How does a small helical protein grip a surface where aromatic and aliphatic side chains lie beside a cluster of acidic ones? It has to cover the greasy parts without leaving charges stranded away from water. That is the problem posed by this site on a bacterial polymerase beta nucleotidyltransferase domain-containing protein. All structures and binding effects here are model predictions, not experimental results.

The target sequence is: MPEPSSSSASVRFLDRERVLASIQLAAAQAAQCSGVRAIYLFGSFAHGIPTPRSDADILVVIADDADREQARMCCLRAFESVPVPVDLFVWTESEVAGSLSSGRGLPATVLRQAIQLR

The starting minibinder, our first reference, is: SGAIRRARALARAPRVDAEEYLGLLREFARLMRRGRISFEDAAEAKEDMRRVFQMAAAQGLASKEIDDVYYDVKQAFDPVDRAQ

The predicted pose of the binder on its target:
Amino acid sequence: MPEPSSSSASVRFLDRERVLASIQLAAAQAAQCSGVRAIYLFGSFAHGIPTPRSDADILVVIADDADREQARMCCLRAFESVPVPVDLFVWTESEVAGSLSSGRGLPATVLRQAIQLR
Amino acid sequence: SGAIRRARALARAPRVDAEEYLGLLREFARLMRRGRISFEDAAEAKEDMRRVFQMAAAQGLASKEIDDVYYDVKQAFDPVDRAQ
């Protein structure tokens, strides 16, 4: 009987859309975590062509008085359902503003082309 | 390469030493900028470096500096991955 190899090619395109949908749902859950102010997707899933080895790159912006580790753990739990590896970066509003002002650091590098999920 | 072996050793350790990890990330960034790490070595190290990054975050060691350098290293891996 026919092999699922053509399904694999079809699944690759569906996997991209399915992955993006799961990221959107995870971001909605993560937005409920205490102190979370914004969530961005960047990297190949935002503006590149993801490969089977690609991970999802997520920047979570939290309030300056938020508990960074609690926010990280809460967001990580929200992203557990995403079917690719997730790299989660957590920065405060002041840290993001400082990066953008100086032109240095992760936010300055990625935010102009990131997709704001929340 | 010694950097590759160190990445593997850190990935297998029960805990992450933040100064050792940051030093390793900076060494990888230097090697990649200078073209001194082979295609195969870089691909092999990518997963180890991600694992160590996740371990460091779980230990509460994440920092802006670690995030910056880690992302620089990740970006260097992307051209290698696409070449495959």

Substitutions are always in the binder, and the target's residues are identified as such.

## Position 67

Asp67 lies against target Phe89 and Trp91, hydrogen bonding to the latter. What does tryptophan in place of Asp67 do?

The candidate ranks far worse, and the reference stays. No reliable bound arrangement emerges, so we can only suspect that the large ring cannot fit where aspartate does.

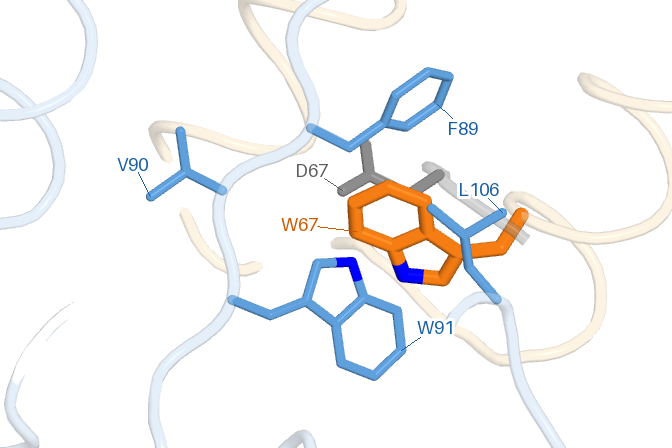
Tryptophan (orange) in place of Asp67 (gray), with target Phe89, Val90, Trp91 and Leu106 in blue. The close-ups each come from a single predicted structure, whose polar contacts are dashed; the description keeps to bonds found in a majority of the models.

## Position 64

Lys64, at the start of helix 4, touches target Trp91 and Glu95. How does proline in place of Lys64 fare?

It ranks better and becomes the reference. Proline keeps both partners, so the gain may come from its rigid backbone, which suits a helix's first turn.

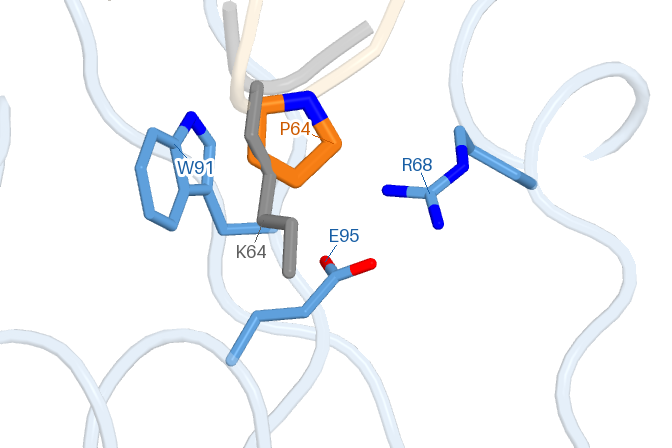
Proline in place of Lys64, beside target Arg68, Trp91 and Glu95.

## Positions 50, 53 and 64

Arg50 meets target Pro85, Phe53 meets target Phe89, and Pro64 meets target Trp91 and Glu95. What follows from tryptophan in place of both Arg50 and Pro64, with leucine in place of Phe53?

Predicted binding is far weaker, and the binder cannot be placed with confidence. Added bulk may be responsible, but no substitution can be singled out.

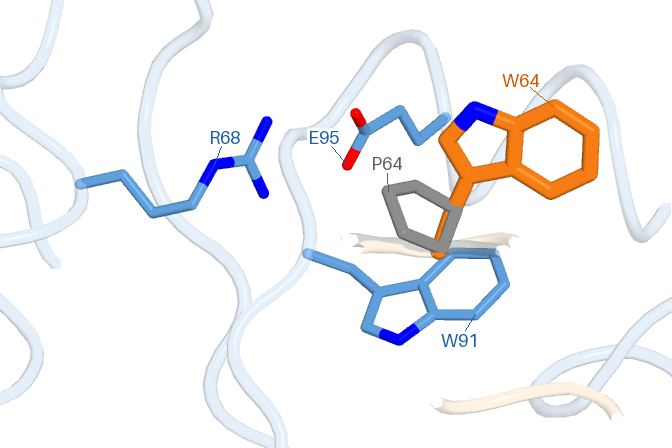
Tryptophan in place of Pro64, beside target Arg68, Trp91 and Glu95.

## Position 57

Ala57, in helix 3, rests on target Arg72. What happens with glycine in place of Ala57?

The ranking is essentially unchanged, and the reference keeps alanine. Glycine only grazes that arginine, suggesting that the methyl contact is worth little.

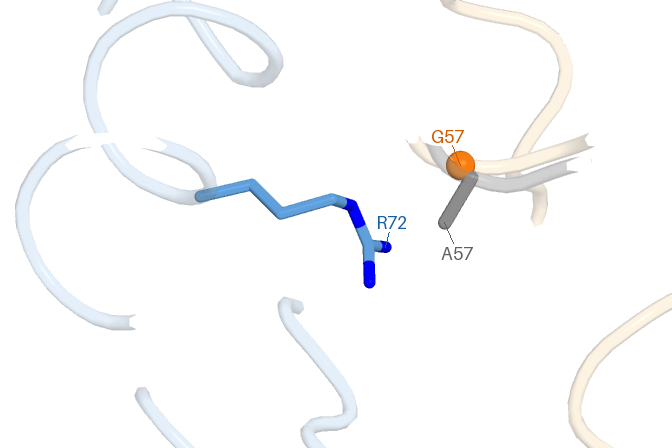
Glycine in place of Ala57, near target Arg72.

## Positions 18, 57 and 71

Ala18, in helix 2, has no lasting target contact, Ala57 touches target Arg72, and Tyr71 sits against target Phe42, Leu106 and Val110. What about arginine in place of Ala18, glycine in place of Ala57 and tryptophan in place of Tyr71?

The modelled interface improves, and all three are carried forward. Trp71 keeps tyrosine's partners and adds target Asp57. Its broader ring is the likeliest contributor, since Arg18 finds no partner and glycine alone was neutral, but it is not tested separately.

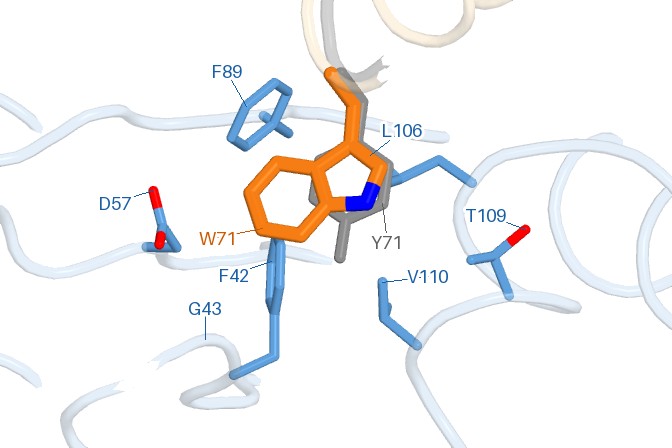
Tryptophan in place of Tyr71, among target Phe42, Asp57, Leu106 and Val110.

## Position 67

Asp67 still contacts target Phe89 and Trp91. What does glutamate in place of Asp67, the same charge on a longer arm, bring?

It is predicted to impair binding. Yet glutamate keeps the hydrogen bond to target Trp91, adds one to the backbone of target Val90 and forms a salt bridge with target Arg72. These contacts do not explain the loss.

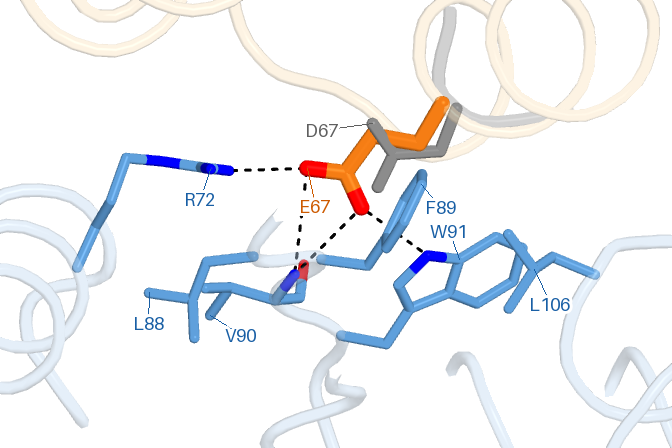
Glutamate in place of Asp67, with target Arg72, Phe89, Val90 and Trp91.

## Position 68

Asp68 touches target Trp91 and Gly105 and hydrogen bonds to the backbone of target Leu106. How does leucine in place of Asp68 compare?

It ranks worse. Leucine lies against target Gly105, Leu106 and Thr109, but this packing apparently cannot repay the lost hydrogen bond.

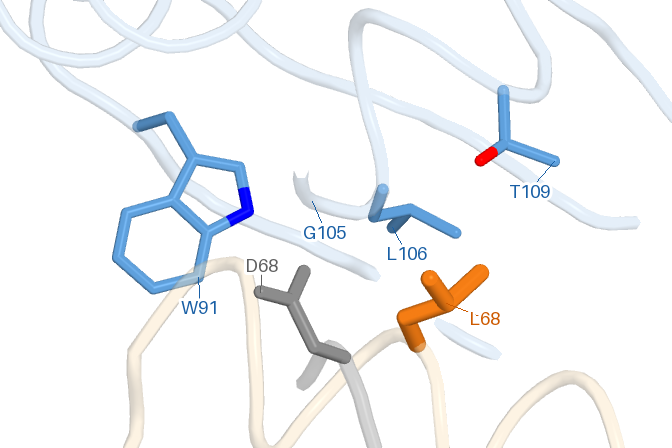
Leucine in place of Asp68, with target Trp91, Gly105, Leu106 and Thr109.

## Positions 53, 64 and 71

Phe53 contacts target Phe89, Pro64 contacts target Trp91 and Glu95, and Trp71 covers the patch around target Phe42. What comes of tyrosine in place of Phe53, valine in place of Pro64 and phenylalanine in place of Trp71?

The modelled interface deteriorates. Tyr53 adds a hydrogen bond to the backbone of target Leu88, Val64 keeps proline's partners, and Phe71 trades target Asp57 for Thr109. Binder Asp81 also nears target Asp57, a possible repulsion, though the causes cannot be separated.

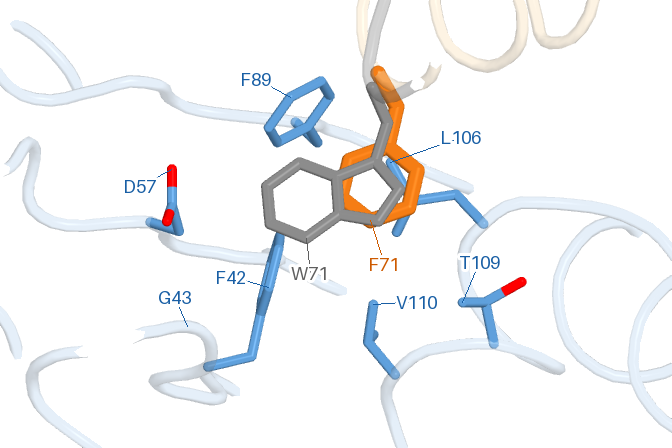
Phenylalanine in place of Trp71, among target Phe42, Leu106, Thr109 and Val110.

## Position 71

Trp71 spans target Phe42, Asp57, Leu106 and Val110. What if we put glutamate in place of Trp71?

This candidate is predicted to bind more weakly. Of those partners only Leu106 remains, and a carboxylate is probably a poor match for a greasy patch bordered by an acid.

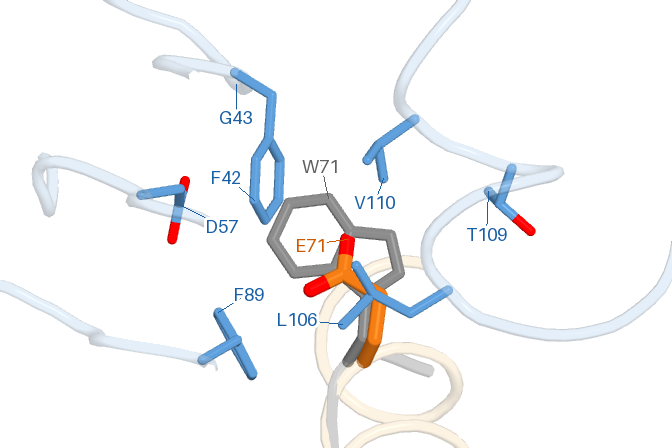
Glutamate in place of Trp71, with target Phe42, Asp57, Leu106 and Val110.

## Position 67

Asp67 reaches target Phe89 and Trp91. Where does glycine in place of Asp67 rank?

Far worse than the reference. Glycine just brushes target Phe89, loses the hydrogen bond and may loosen the helix. With tryptophan and glutamate also behind, this position seems to need aspartate's particular length and polarity.

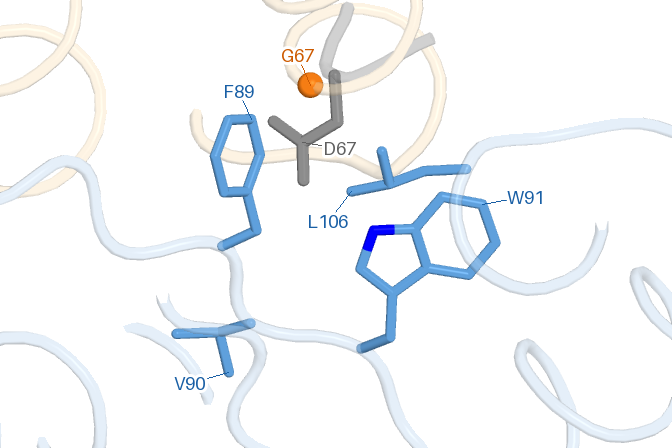
Glycine in place of Asp67, with target Phe89, Val90, Trp91 and Leu106.

## Position 64

Pro64 sits against target Trp91 and Glu95. What is the effect of phenylalanine in place of Pro64?

The modelled interface deteriorates sharply. The ring touches target Trp91 but loses Glu95, and it presumably lacks the compact rigidity that proline gives this helix end.

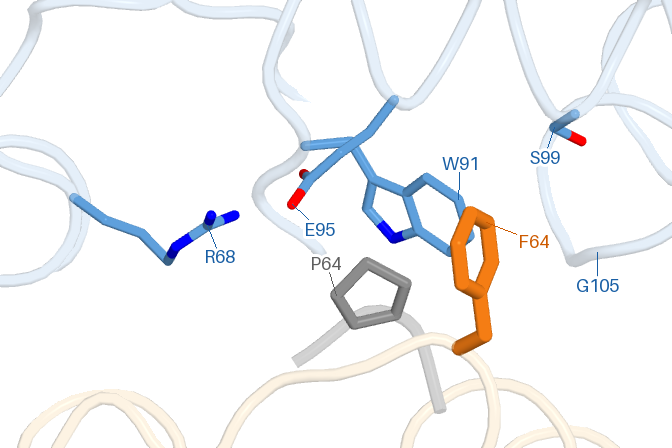
Phenylalanine in place of Pro64, with target Trp91, Glu95, Ser99 and Gly105.

## Position 43

Ala43, in helix 3, makes no consistent contact with the target. What should we expect from valine in place of Ala43?

The candidate is predicted to bind far more tightly and becomes the reference. Valine itself only skims target Arg53, but binder Phe39 now rests on that arginine, Lys46 forms a salt bridge with target Asp55, and Asp81 hydrogen bonds to target Thr51. The effect looks indirect, perhaps a resettling of the helices against this target loop.

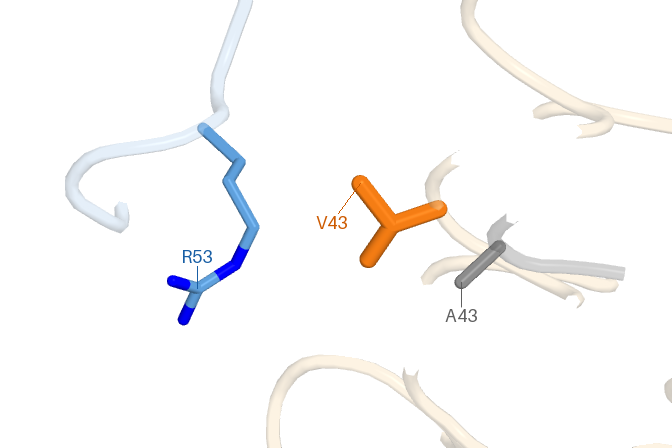
Valine in place of Ala43, near target Arg53.

## Position 82

In the new reference, Arg82 touches target Thr51 and hydrogen bonds to the backbone of target Ile49. What does serine in place of Arg82 do?

It ranks far worse. Serine makes no stable contact, and the interactions just gained by binder Phe39, Lys46 and Asp81 disappear. Arginine's reach may hold this whole edge together.

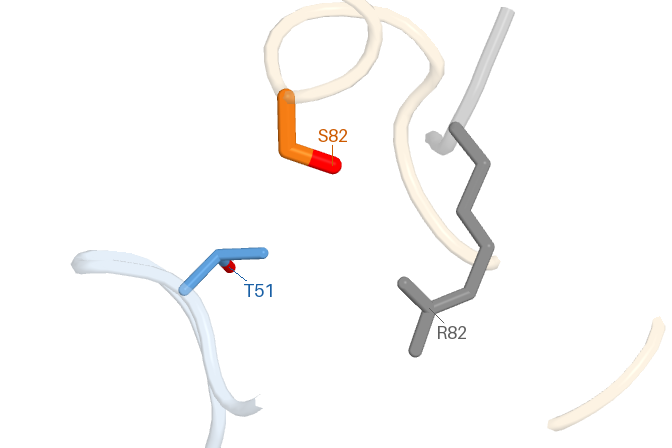
Serine in place of Arg82, with target Thr51 and the old binder overlaid on the new pose.

## Position 39

Phe39 leans on target Arg53. How does tyrosine in place of Phe39, one added hydroxyl, fare?

It is predicted to impair binding greatly. Tyrosine scarcely reaches that arginine, and binder Asp81 loses its salt bridge to it. The hydroxyl may push the ring out of position.

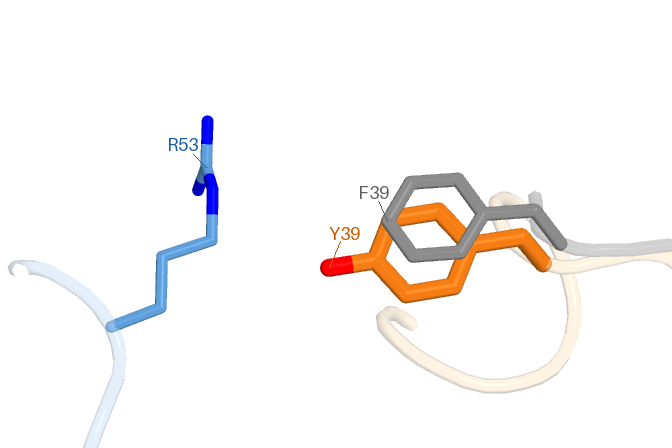
Tyrosine in place of Phe39, near target Arg53.

## Positions 71, 81 and 82

Trp71 covers the target's Phe42 patch, Asp81 engages target Thr51 and Arg53, and Arg82 meets target Ile49 and Thr51. What about serine in place of Trp71, tyrosine in place of Asp81 and tryptophan in place of Arg82?

The combination ranks far worse. Ser71 only grazes target Leu106, and neither new ring finds a regular partner. Two regions lose contact together, so both may contribute.

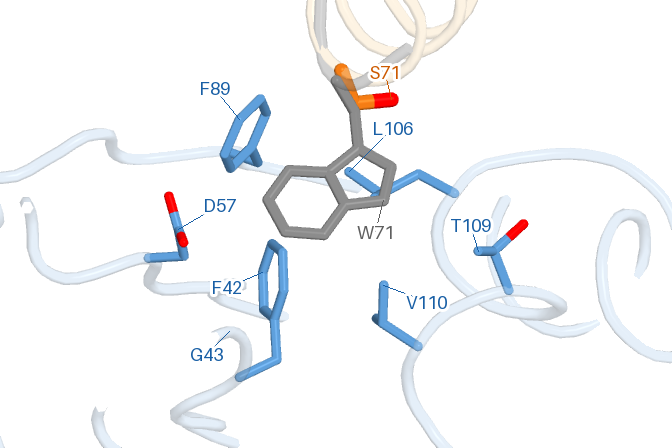
Serine in place of Trp71, with target Phe42, Asp57, Leu106 and Val110.

## Positions 50, 53 and 82

Arg50 now forms salt bridges with target Asp55 and Asp87, Phe53 lies on target Leu88 and Phe89, and Arg82 holds target Ile49 and Thr51. What follows from leucine in place of both Arg50 and Phe53, with histidine in place of Arg82?

Predicted binding is much weaker. None of the new residues keeps hold of the target. Lost charge and reach are plausible causes, in unknown shares.

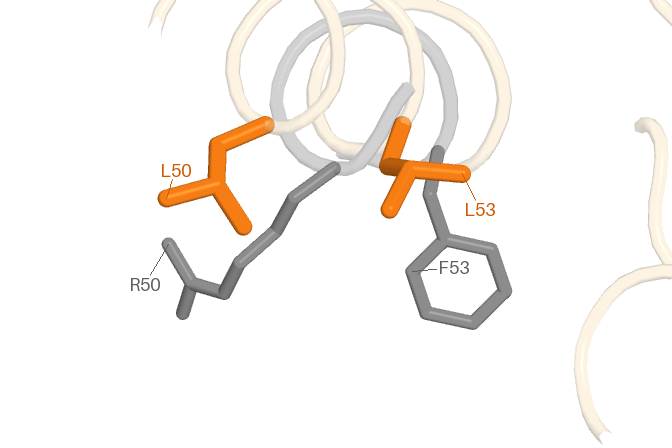
Leucine in place of both Arg50 and Phe53, with the old binder overlaid on the new pose.

## Positions 39, 46 and 54

Phe39 touches target Arg53, Lys46 bonds to that residue's backbone and pairs with target Asp55, and Gln54 has no persistent target contact. What results from leucine in place of Phe39, histidine in place of Lys46 and methionine in place of Gln54?

The modelled interface deteriorates severely. Met54 finds target Leu76, but Leu39 loses contact, His46 hardly meets target Asp55, and binder Asp81 lets go of target Thr51. The new packing seemingly cannot offset these combined losses.

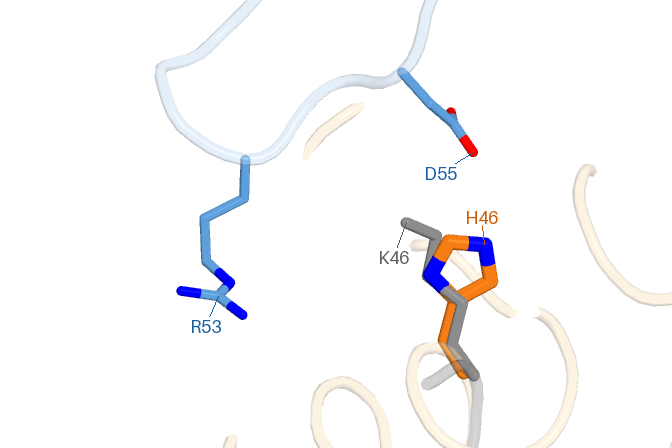
Histidine in place of Lys46, near target Arg53 and Asp55.

## What the target asks of a binder

The best candidate overall is the one that introduces Val43. It also carries Arg18, Gly57, Pro64 and Trp71, ranks far better than the start and has a confidently predicted interface.

Its sequence is: SGAIRRARALARAPRVDREEYLGLLREFARLMRRGRISFEDAVEAKEDMRRVFQMAGAQGLASPEIDDVYWDVKQAFDPVDRAQ

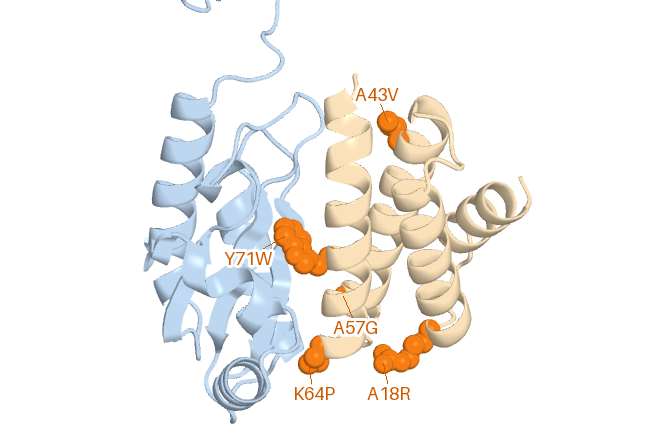
The final complex, with the target pale blue, the binder pale orange and side chains that differ from the start as orange spheres.

Helices 3 and 4 carry the interface. The predictions favor aromatic cover for the greasy surfaces, with Trp71 over target Phe42, Leu106 and Val110, and Phe53 and Tyr70 on target Phe89. Long positive side chains, Lys46, Arg50 and Lys74, answer the acidic cluster of target Asp55, Asp57 and Asp87. Of these binder positions only 71 is varied alone, so the case for the others rests largely on their contacts.

The predictions also favor proline at 64 and short, hydrogen-bonding aspartates at 67 and 68. Against the target loop from Ile49 to Arg53, they favor Phe39, Asp81 and Arg82, apparently supported by Val43. They disfavor large rings at 64 and 67, lengthening or removing the side chain at 67, leucine at 68, an acid at 71, a hydroxyl on the ring at 39 and a short side chain at 82.